# An antibody Fv against a bacterial zinc-finger protein

The starting design is an antibody Fv that sits across two loops and the neighboring strands of its target, a transcription factor zinc-finger domain-containing protein from Gammaproteobacteria. All structures and binding outcomes here are computed predictions, not measurements.

Target: MSCPLCGNTNALEDLSFGGGLRIYCEPCGGFYRISTTLNALADGKAYDTERTRARLKKKRETDKLEDQEPALGAEDKDLLVEPN

Starting design: VH: EVQLLESGGGLVQPGGSLRLSCAASGFTLSDYVMSWVRQAPGKGLEWVSSIDDELGNTYYADSVKGRFTISRDNSKNTLYLQMNSLRAEDTAVYYCARHGGRGGYTGSAMRVWGQGTTVTVSS VL: QAVLTQPASLSASPGASASLTCTLRSGISVSSSFIYWYQQKPGSPPQYLLRYFPDSYKQQGSGVPSRFSGSKDASANAGILLISGLQSEDEADYYCMIHGINSIVFGGGTKLTVL

Backbone model:
């Protein structure tokens, strides 16, 4: 599948996941999640790839959880831009 | 040291009610997705209910919807399971578990488990 | 049709390998599912072993020996827990798990006997 953040065609999606999107994309640093709410807000838009990758990296560095799969939620809607 | 300690199990008649507690120590309970998992005698594991970390959204197995309520008291760092309208098939050991992943949904590994508390529903 | 199907029992000799299968119901693809594995010894709570998703990704639980590994058999629509170099302490019940939309589902479990 294509990574919703960067367009990498070798990305993988966990289709059994029910709480939004769970995606593996190596250029974006590995596993990450997108909430159902943010995914709905992203309809017809694009993510700013470099700002989003930087935010994911920061979340991984500060995450206290054992399963470091950083999540993007509605609070991250500032990462959405108009597609070119 | 991270620990989970369940309590409140016992013998109850069909149609009765019981509240289970899971006291958490060594971490802040509301920072984690928490679950109840049960195991009937000689049977496998069955997920019962979860509560997510920040928003406190709750999720239930179909077999317990409308009868069981998961909740937490952050001031006591304690997770609860209120069980109403109990049936013989609810007889099980009930485990409290902490997930290793973020909430908003039920999925991730259950990395820390309590020792369980036994509920017996019998006439 | 159960969502996850595991054989009820499996036996293997010390030092050998055991392959424990977890077959997903039609309509759920093993190629797009995280499969989680738990071990439970008598009188004890379950313990997280590992999760497996794409062939290049595996995450071991804390303190879990490397002789435990995961894989998938796409043609059988099954996840596999491989235990190599079997030891007597590996005798236990093994459960697979997946999550679905707002839910968690366990397999029925496999009792592994080390003879």
């Amino acid at each position: 599948m294509s990574c919703p953040l960067c367009g990498n065609t070798n990305a993988l999606e966990d289709l059994s996941f029910g709480g939004g999107l769970r995606i593996y994309c190596e250029p974006c640093g590995g596993f990450y999640r997108i909430s159902t709410t943010l995914n709905a807000l992203a309809d017809g838009k694009a993510y700013d790839t470099e700002r989003t990758r930087a935010r994911l990296k920061k979340k991984r560095e500060t995450d206290k959880l054992e399963d470091q799969e950083p999540a993007l939620g509605a609070e991250d809607k500032d990462l959405l831009v108009e597609p070119n | 040291e991270v620990q989970l300690l369940e309590s409140g199990g016992g013998l109850v008649q069909p149609g009765g009610s019981l509240r289970l507690s899971c006291a958490a120590s060594g971490f802040t309970l509301s920072d984690y997705v928490m679950s109840w998992v049960r195991q009937a005698p000689g049977k496998g594991l069955e997920w019962v209910s979860s509560i997510d970390d920040e928003l406190g959204n709750t999720y239930y197995a179909d077999s317990v919807k409308g009868r069981f309520t998961i909740s937490r008291d952050n001031s006591k760092n304690t997770l609860y399971l209120q069980m109403n309208s109990l049936r013989a098939e609810d007889t099980a050991v009930y485990y409290c578990a902490r997930h290793g992943g973020r909430g908003g949904y039920t999925g991730s590994a259950m990395r820390v488990w309590g020792q369980g508390t036994t509920v017996t529903v019998s006439s | 049709q159960a969502v996850l199907t595991q054989p009820a029992s499996l036996s293997a000799s010390p030092g050998a390998s055991a392959s424990l299968t977890c077959t997903l119901r039609s309509g759920i693809s093993v190629s797009s599912s995280f499969i989680y594995w738990y071990q439970q010894k008598p009188g004890s709570p379950p313990q997280y072993l590992l999760r497996y998703f794409p062939d290049s990704y595996k995450q071991q639980g804390s303190g879990v020996p490397s002789r435990f590994s995961g894989s998938k058999d796409a043609s059988a629509n099954a996840g596999i827990l491989l235990i190599s170099g079997l030891q007597s302490e590996d005798e236990a019940d093994y459960y697979c798990m997946i999550h679905g939309i707002n839910s968690i589902v366990f397999g029925g479990g496999t009792k592994l006997t080390v003879l």

Residues are numbered sequentially along each chain, not by an antibody convention. Heavy-chain CDR3 lies against the target's acidic loop, Asp63 to Glu69, which light-chain framework residue Arg51 also reaches. The light-chain CDRs cover the target loop from Leu12 to Gly18, along with strand residues Arg22 and Phe31. Each mutant is made from, and compared with, the best design so far, called the incumbent.

## Contacts along the two target loops

Heavy-chain Arg102Trp and Tyr105Met replace an arginine that pairs with target Asp63 and rests on Leu65, and a tyrosine lying against target Phe17, Gly19 and Arg33. This mutant's predicted engagement with the target fades, and no reliable pose emerges. Losing the salt bridge may contribute, but the two mutations cannot be separated.

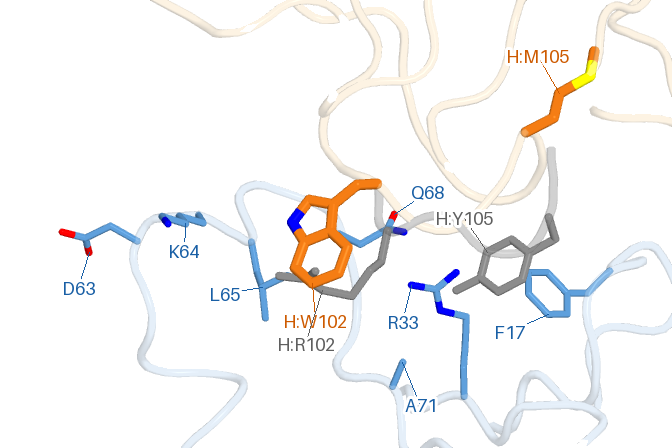
Heavy-chain Arg102Trp and Tyr105Met, with old side chains gray, new ones orange, and target residues including Phe17, Arg33, Asp63 and Leu65 blue. These views use one predicted model apiece and draw its polar contacts as dashes; the text follows the consensus of the predictions, so the two can differ.

Heavy-chain Tyr32Leu and light-chain Ile101Leu change residues that touch target Leu65 and Gly18, respectively. The result is a predicted regression from the incumbent, with uncertain placement. Leucine preserves hydrophobic character, so shape may matter at one or both sites.

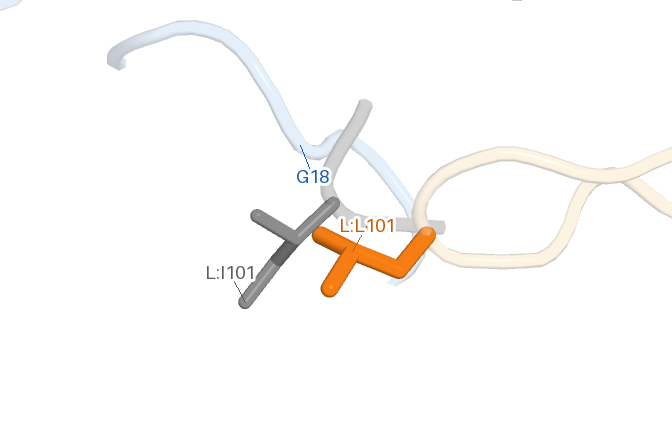
Light-chain Ile101Leu beside target Gly18.

Heavy-chain Gly101Ala comes with light-chain Ser32Ala and Pro54Ala. The glycine grazes target Leu65 and Asp67, the serine's backbone bonds to that of target Leu15 and Ser16, and the proline meets target Leu12. For this mutant, modelled binding deteriorates, and its contacts cannot be assigned. Replacing glycine or proline changes backbone freedom, which could disturb the binder's loops.

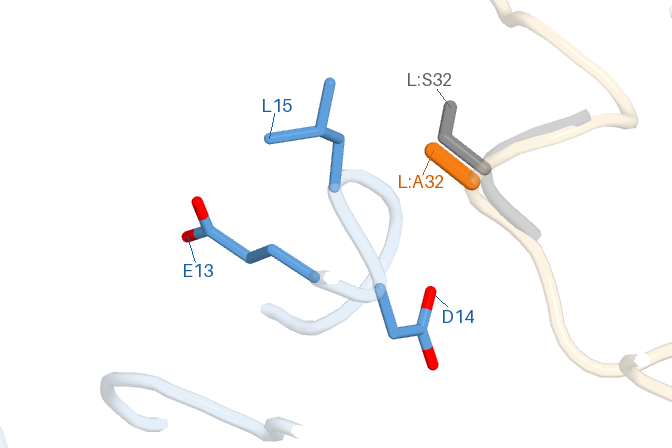
Light-chain Ser32Ala, overlaid on the incumbent's pose, near target Glu13, Asp14 and Leu15.

Heavy-chain Arg98Asn alters the salt-bridge partner of target Glu66, while light-chain Phe34Asp and Ile101Gln alter residues touching target Arg22 and Phe31, and Gly18, respectively. Together they impair predicted binding and leave no dependable pose. A lost charge pair and lost nonpolar surface are both plausible causes. The starting design remains the incumbent.

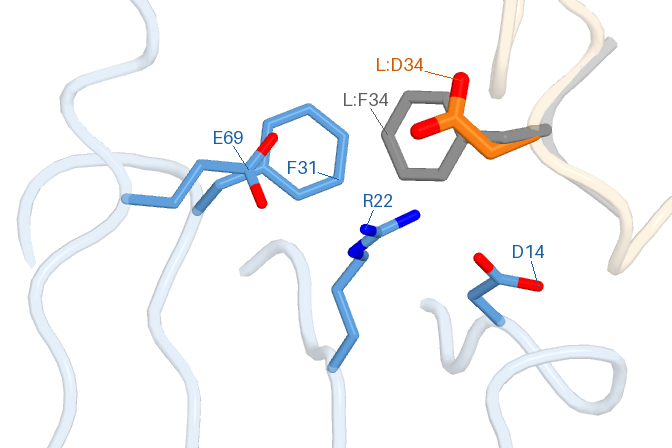
Light-chain Phe34Asp, overlaid on the incumbent's pose, among target Asp14, Arg22, Phe31 and Glu69.

## Around target Ser16 and Asp67

Heavy-chain Thr106Ser changes a residue with no steady target contact, and light-chain Ser33His one that only brushes target Asp14 and Ser16. Predicted engagement intensifies, and both mutations carry forward. The new serine hydrogen-bonds to the backbone of target Ser16, and the histidine packs against the same residue. Target Asp67 gains a salt bridge with light-chain Arg51 and packing from heavy-chain Arg111, while heavy-chain Tyr105 leaves target Phe17. A closer fit around target Ser16 may explain the gain, though neither mutation can be credited alone.

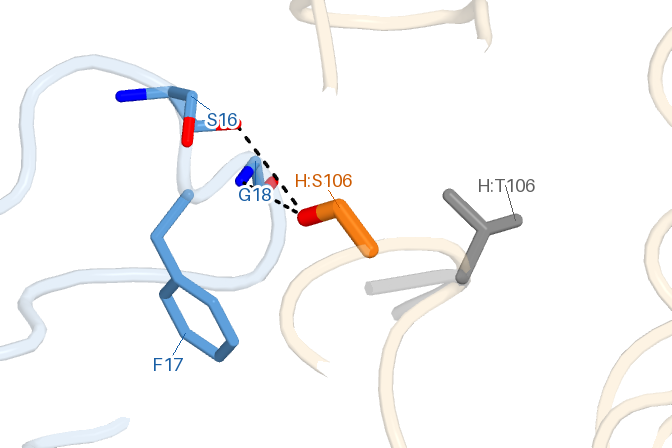
Heavy-chain Thr106Ser beside target Ser16, Phe17 and Gly18.

Light-chain Arg51His replaces the framework arginine that now lies against target Asp67 and pairs with its charge. This is a large predicted regression from the incumbent, with no trustworthy pose. Histidine is shorter and mostly neutral, so it probably cannot sustain the salt bridge.

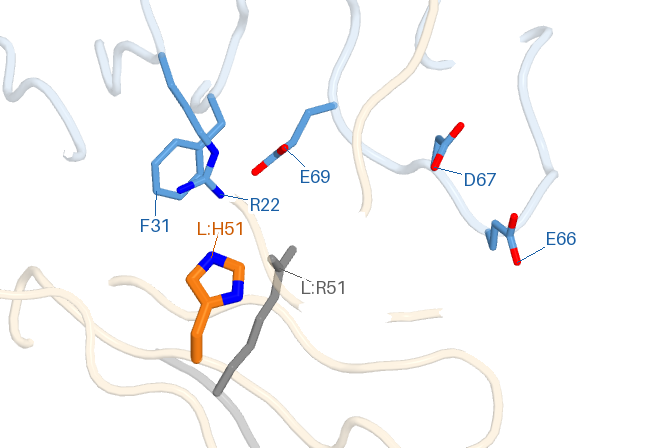
Light-chain Arg51His with target Arg22, Phe31, Asp67 and Glu69.

Light-chain Arg51Lys changes the same partner of target Asp67, alongside light-chain Ile101Leu and heavy-chain Arg102Ser. The isoleucine skims target Leu15 and Ser16, and heavy-chain Arg102 rests on target Leu65 while its backbone bonds to Gln68. For this mutant, predicted binding deteriorates. Lysine keeps the salt bridge but sits near the like charge of target Arg22, and leucine makes only glancing contact. The serine retains the backbone bond without the packing, and heavy-chain Ser106 loses its bond to target Ser16. The retained charge may explain why this mutant fares less badly than the histidine one.

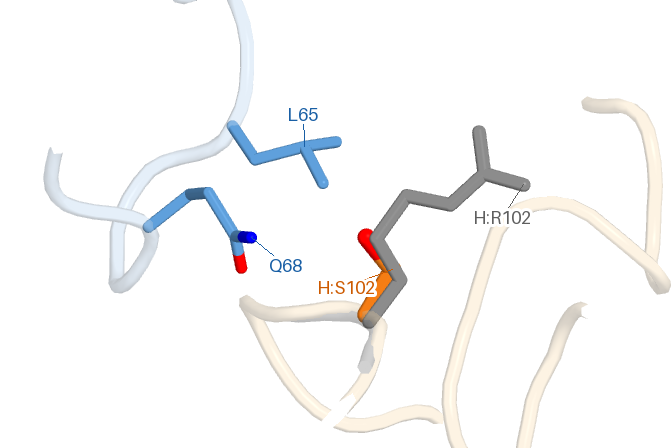
Heavy-chain Arg102Ser beside target Leu65 and Gln68.

Heavy-chain Ser106Thr reverts the serine bonded to target Ser16. With it, light-chain Phe34Asp and Phe53Leu replace rings lying against target Phe31, the latter also against Leu12 and Asp14. The combination severely impairs predicted binding, and the complex is poorly defined. Dismantling the aromatic cluster is a likely cause, though the reversion may add to it.

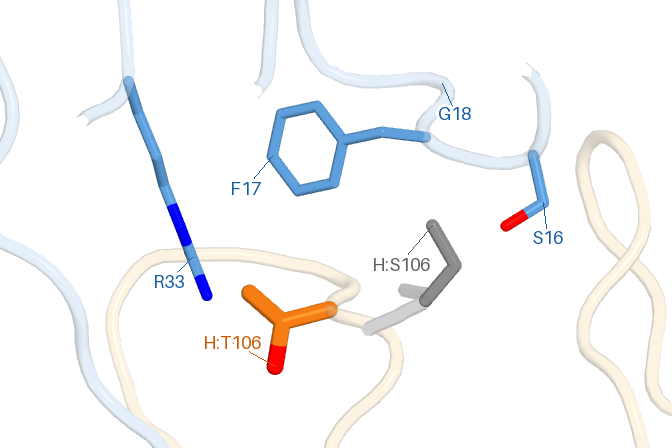
Heavy-chain Ser106Thr, overlaid on the incumbent's pose, near target Ser16, Phe17, Gly18 and Arg33.

Heavy-chain Ser108Thr adds a methyl group to a residue that abuts target Asp67. Predicted engagement remains about steady, so the incumbent stays. Threonine makes the same contact, suggesting room for the methyl, and heavy-chain Arg102 regains its salt bridge to target Asp63 without evident benefit.

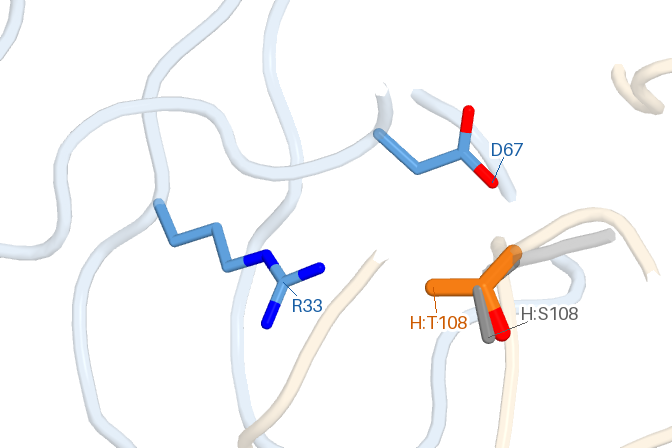
Heavy-chain Ser108Thr with target Arg33 and Asp67.

Light-chain Ser32Tyr enlarges a residue that touches target Leu15 and bonds to it backbone to backbone. The prediction is essentially no change from the incumbent, which is retained. Tyrosine keeps both interactions, probably because backbone pairing depends little on this side chain. Light-chain His33 adds contacts with target Leu15 and Ser16, and heavy-chain Arg102 with target Asp63, so extra contacts need not mean a better design.

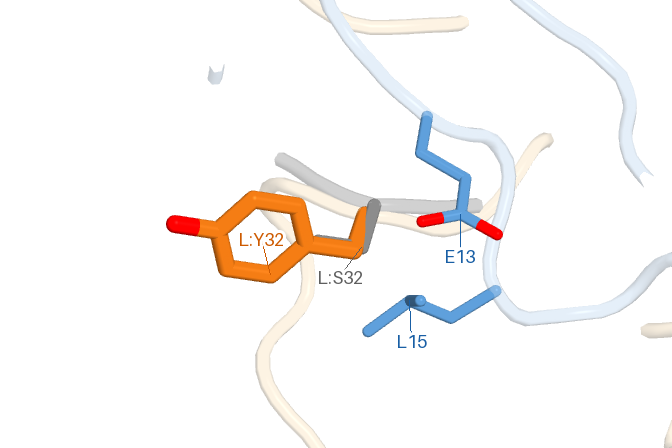
Light-chain Ser32Tyr beside target Glu13 and Leu15.

Heavy-chain Tyr105Ser removes a ring resting on target Gly18, and light-chain Arg51His again replaces the partner of target Asp67. For this mutant, modelled binding deteriorates sharply, with no settled pose. The histidine has a similar effect alone, so little can be inferred about the serine.

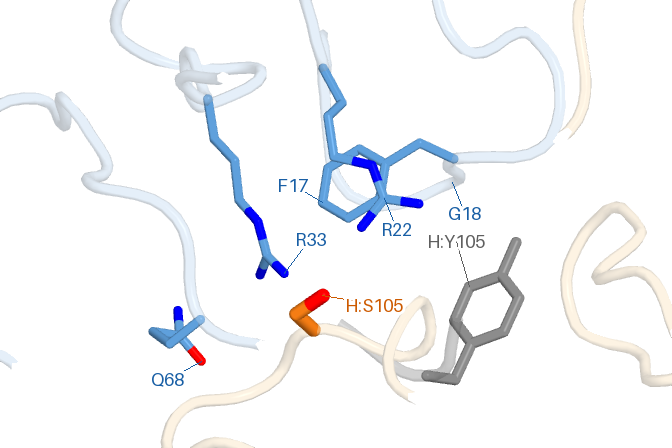
Heavy-chain Tyr105Ser, overlaid on the incumbent's pose, near target Phe17, Gly18 and Arg33.

## The target's strands and adjoining loops

Light-chain Ser56Gln lengthens a residue that just reaches target Tyr24. In this binder, it impairs predicted binding and is not kept. Glutamine only brushes target Tyr24 and Glu26, and the contacts do not explain the loss.

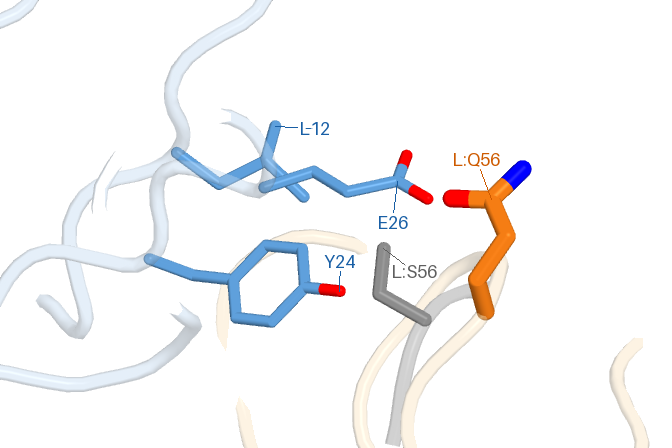
Light-chain Ser56Gln with target Leu12, Tyr24 and Glu26.

Light-chain Phe53Lys puts a charge in place of the ring lying against target Leu12, Asp14 and Phe31. Predicted engagement fades, and the incumbent stands. Lysine keeps only the contact with target Leu12, and the pose shifts. The heavy chain gains packing on target Phe17 and a salt bridge to Arg33, but loses its Tyr32 contact with target Leu65 and backbone bonds to target Asp67 and Arg33. The ring probably helps fix the Fv's orientation.

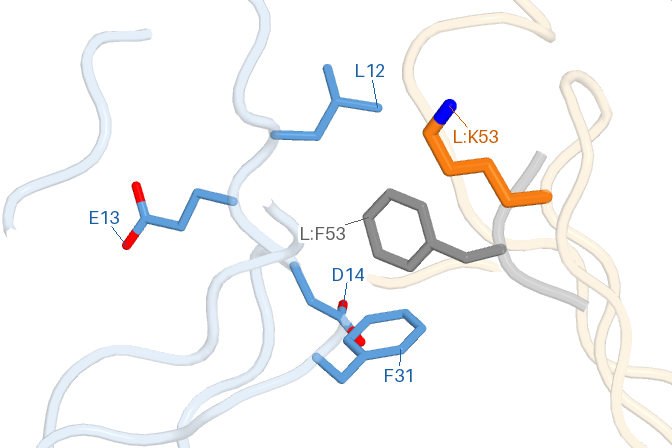
Light-chain Phe53Lys among target Leu12, Glu13, Asp14 and Phe31.

Heavy-chain Leu29Phe and Tyr105Ser come with light-chain Ser32Asn. The leucine has no lasting target contact, the tyrosine rests on target Gly18, and the light-chain serine pairs with the backbone of target Leu15. This is a predicted improvement on the incumbent, and all three carry forward. Asparagine keeps the pairing and adds a hydrogen bond to the backbone of target Glu13, while neither new heavy-chain residue holds a steady contact. Light-chain His33 and His99 gain bonds to target Ser16 as heavy-chain Ser106 loses its own, and light-chain His33 also meets target Leu15. The amide's longer reach is a plausible explanation, but its effect is not isolated.

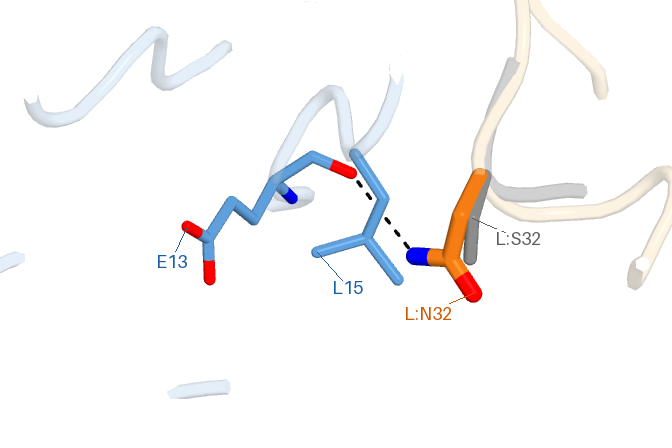
Light-chain Ser32Asn beside target Glu13 and Leu15.

Light-chain His33Thr and Arg51Tyr replace the histidine now holding target Leu15 and Ser16 and the arginine paired with target Asp67. For this mutant, predicted binding deteriorates greatly, and no credible arrangement is found. The result fits a need for positive charge at light-chain position 51, although losing the histidine may also count.

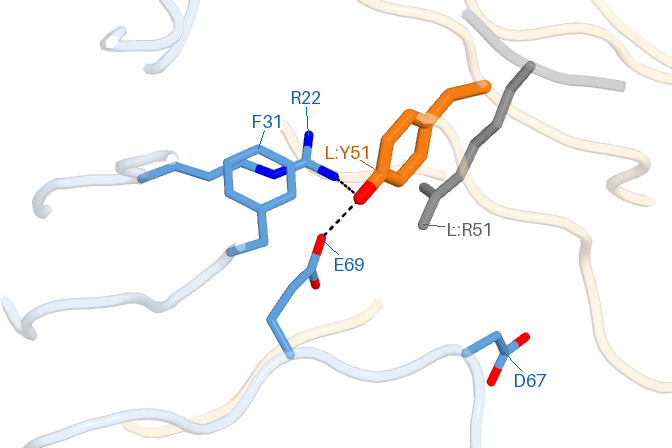
Light-chain Arg51Tyr with target Arg22, Phe31, Asp67 and Glu69.

Light-chain Phe34Met exchanges a ring touching target Phe31 for a flexible, still nonpolar side chain. Introduced alone, it improves predicted binding and joins the incumbent. Methionine keeps that contact, and new hydrogen bonds link the heavy-chain Gly104 backbone to target Arg33, heavy-chain Ser105 to target Glu69, and heavy-chain Ser106 to target Asp14. The slimmer side chain may let heavy-chain CDR3 settle closer while preserving hydrophobic packing that aspartate could not offer.

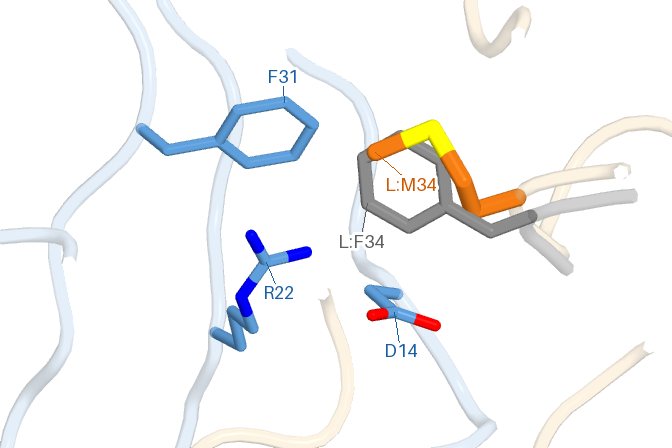
Light-chain Phe34Met with target Asp14, Arg22 and Phe31.

## Heavy-chain CDR3 and its surroundings

Heavy-chain Glu54Asp and light-chain Ser29Asn change residues without regular target contacts, while heavy-chain Ser108Thr revisits a neighbor of target Asp67. Predicted engagement remains about level, and none is adopted. Threonine again keeps the contact and the other two stay uninvolved, which probably explains the neutral result.

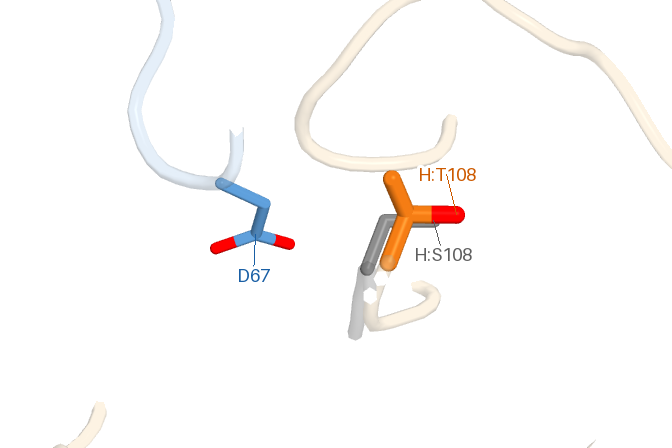
Heavy-chain Ser108Thr beside target Asp67.

Heavy-chain Gly107Asn adds a side chain where glycine grazes target Arg22 and Asp67, and light-chain His33Asn replaces the ring holding target Leu15 and Ser16. The mutant is a large predicted regression from the incumbent. The heavy-chain asparagine bonds to target Ser16 and meets Arg22, but the light-chain one scarcely reaches the target. The hydrogen bonds recently gained by heavy-chain residues 104 to 106 all disappear. Crowding of that loop, loss of the histidine, or both may be responsible.

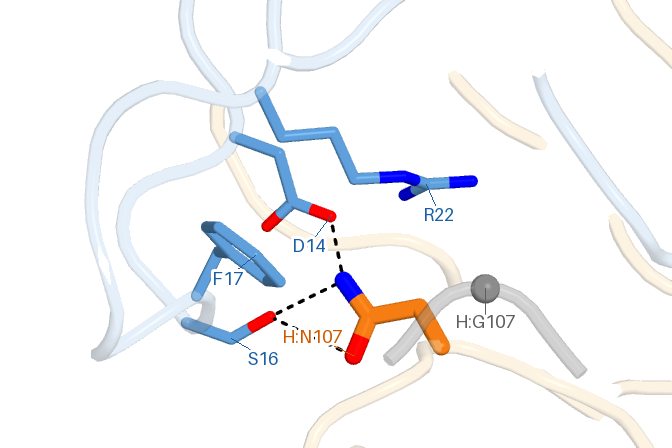
Heavy-chain Gly107Asn among target Asp14, Ser16, Phe17 and Arg22.

## The whole interface

The best design carries heavy-chain Leu29Phe, Tyr105Ser and Thr106Ser with light-chain Ser32Asn, Ser33His and Phe34Met. Its predicted binding is far better than the starting design's, and its interface is modelled with moderate confidence.

Final design: VH: EVQLLESGGGLVQPGGSLRLSCAASGFTFSDYVMSWVRQAPGKGLEWVSSIDDELGNTYYADSVKGRFTISRDNSKNTLYLQMNSLRAEDTAVYYCARHGGRGGSSGSAMRVWGQGTTVTVSS VL: QAVLTQPASLSASPGASASLTCTLRSGISVSNHMIYWYQQKPGSPPQYLLRYFPDSYKQQGSGVPSRFSGSKDASANAGILLISGLQSEDEADYYCMIHGINSIVFGGGTKLTVL

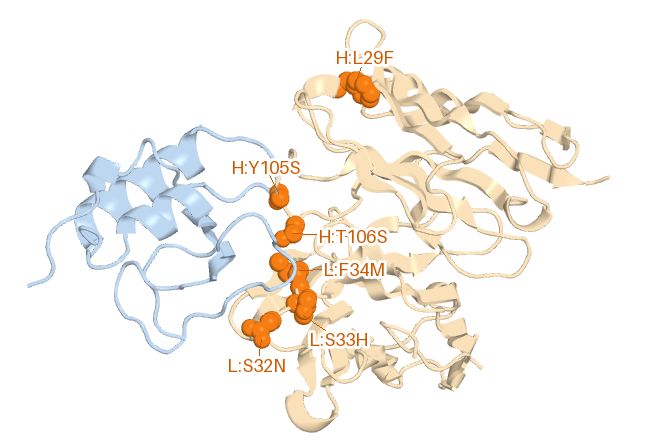
The final complex, with the target pale blue, the binder pale orange, and side chains that differ from the start as orange spheres.

At the target's acidic loop, the predictions favor positive charge. The clearest case is light-chain Arg51 against target Asp67, accompanied by heavy-chain Arg98, Arg102 and Arg111 and by backbone pairing from heavy-chain Gly100. Over target Leu12, Tyr24 and Phe31 they favor nonpolar packing, with a ring at light-chain position 53 and methionine ahead of phenylalanine at light-chain position 34.

Along target Glu13 to Ser16, they favor hydrogen-bonding partners such as light-chain Asn32 and His33 and heavy-chain Ser106, though each is supported only in combination. Small residues at heavy-chain positions 104 to 107 appear to suit the space between the target's loops.

The changes to avoid are removing the charge at light-chain position 51, placing lysine at light-chain position 53 and lengthening light-chain Ser56 to glutamine. Combined mutations also argue, less directly, against aspartate at light-chain position 34, replacing light-chain His33 and adding bulk at heavy-chain Gly107.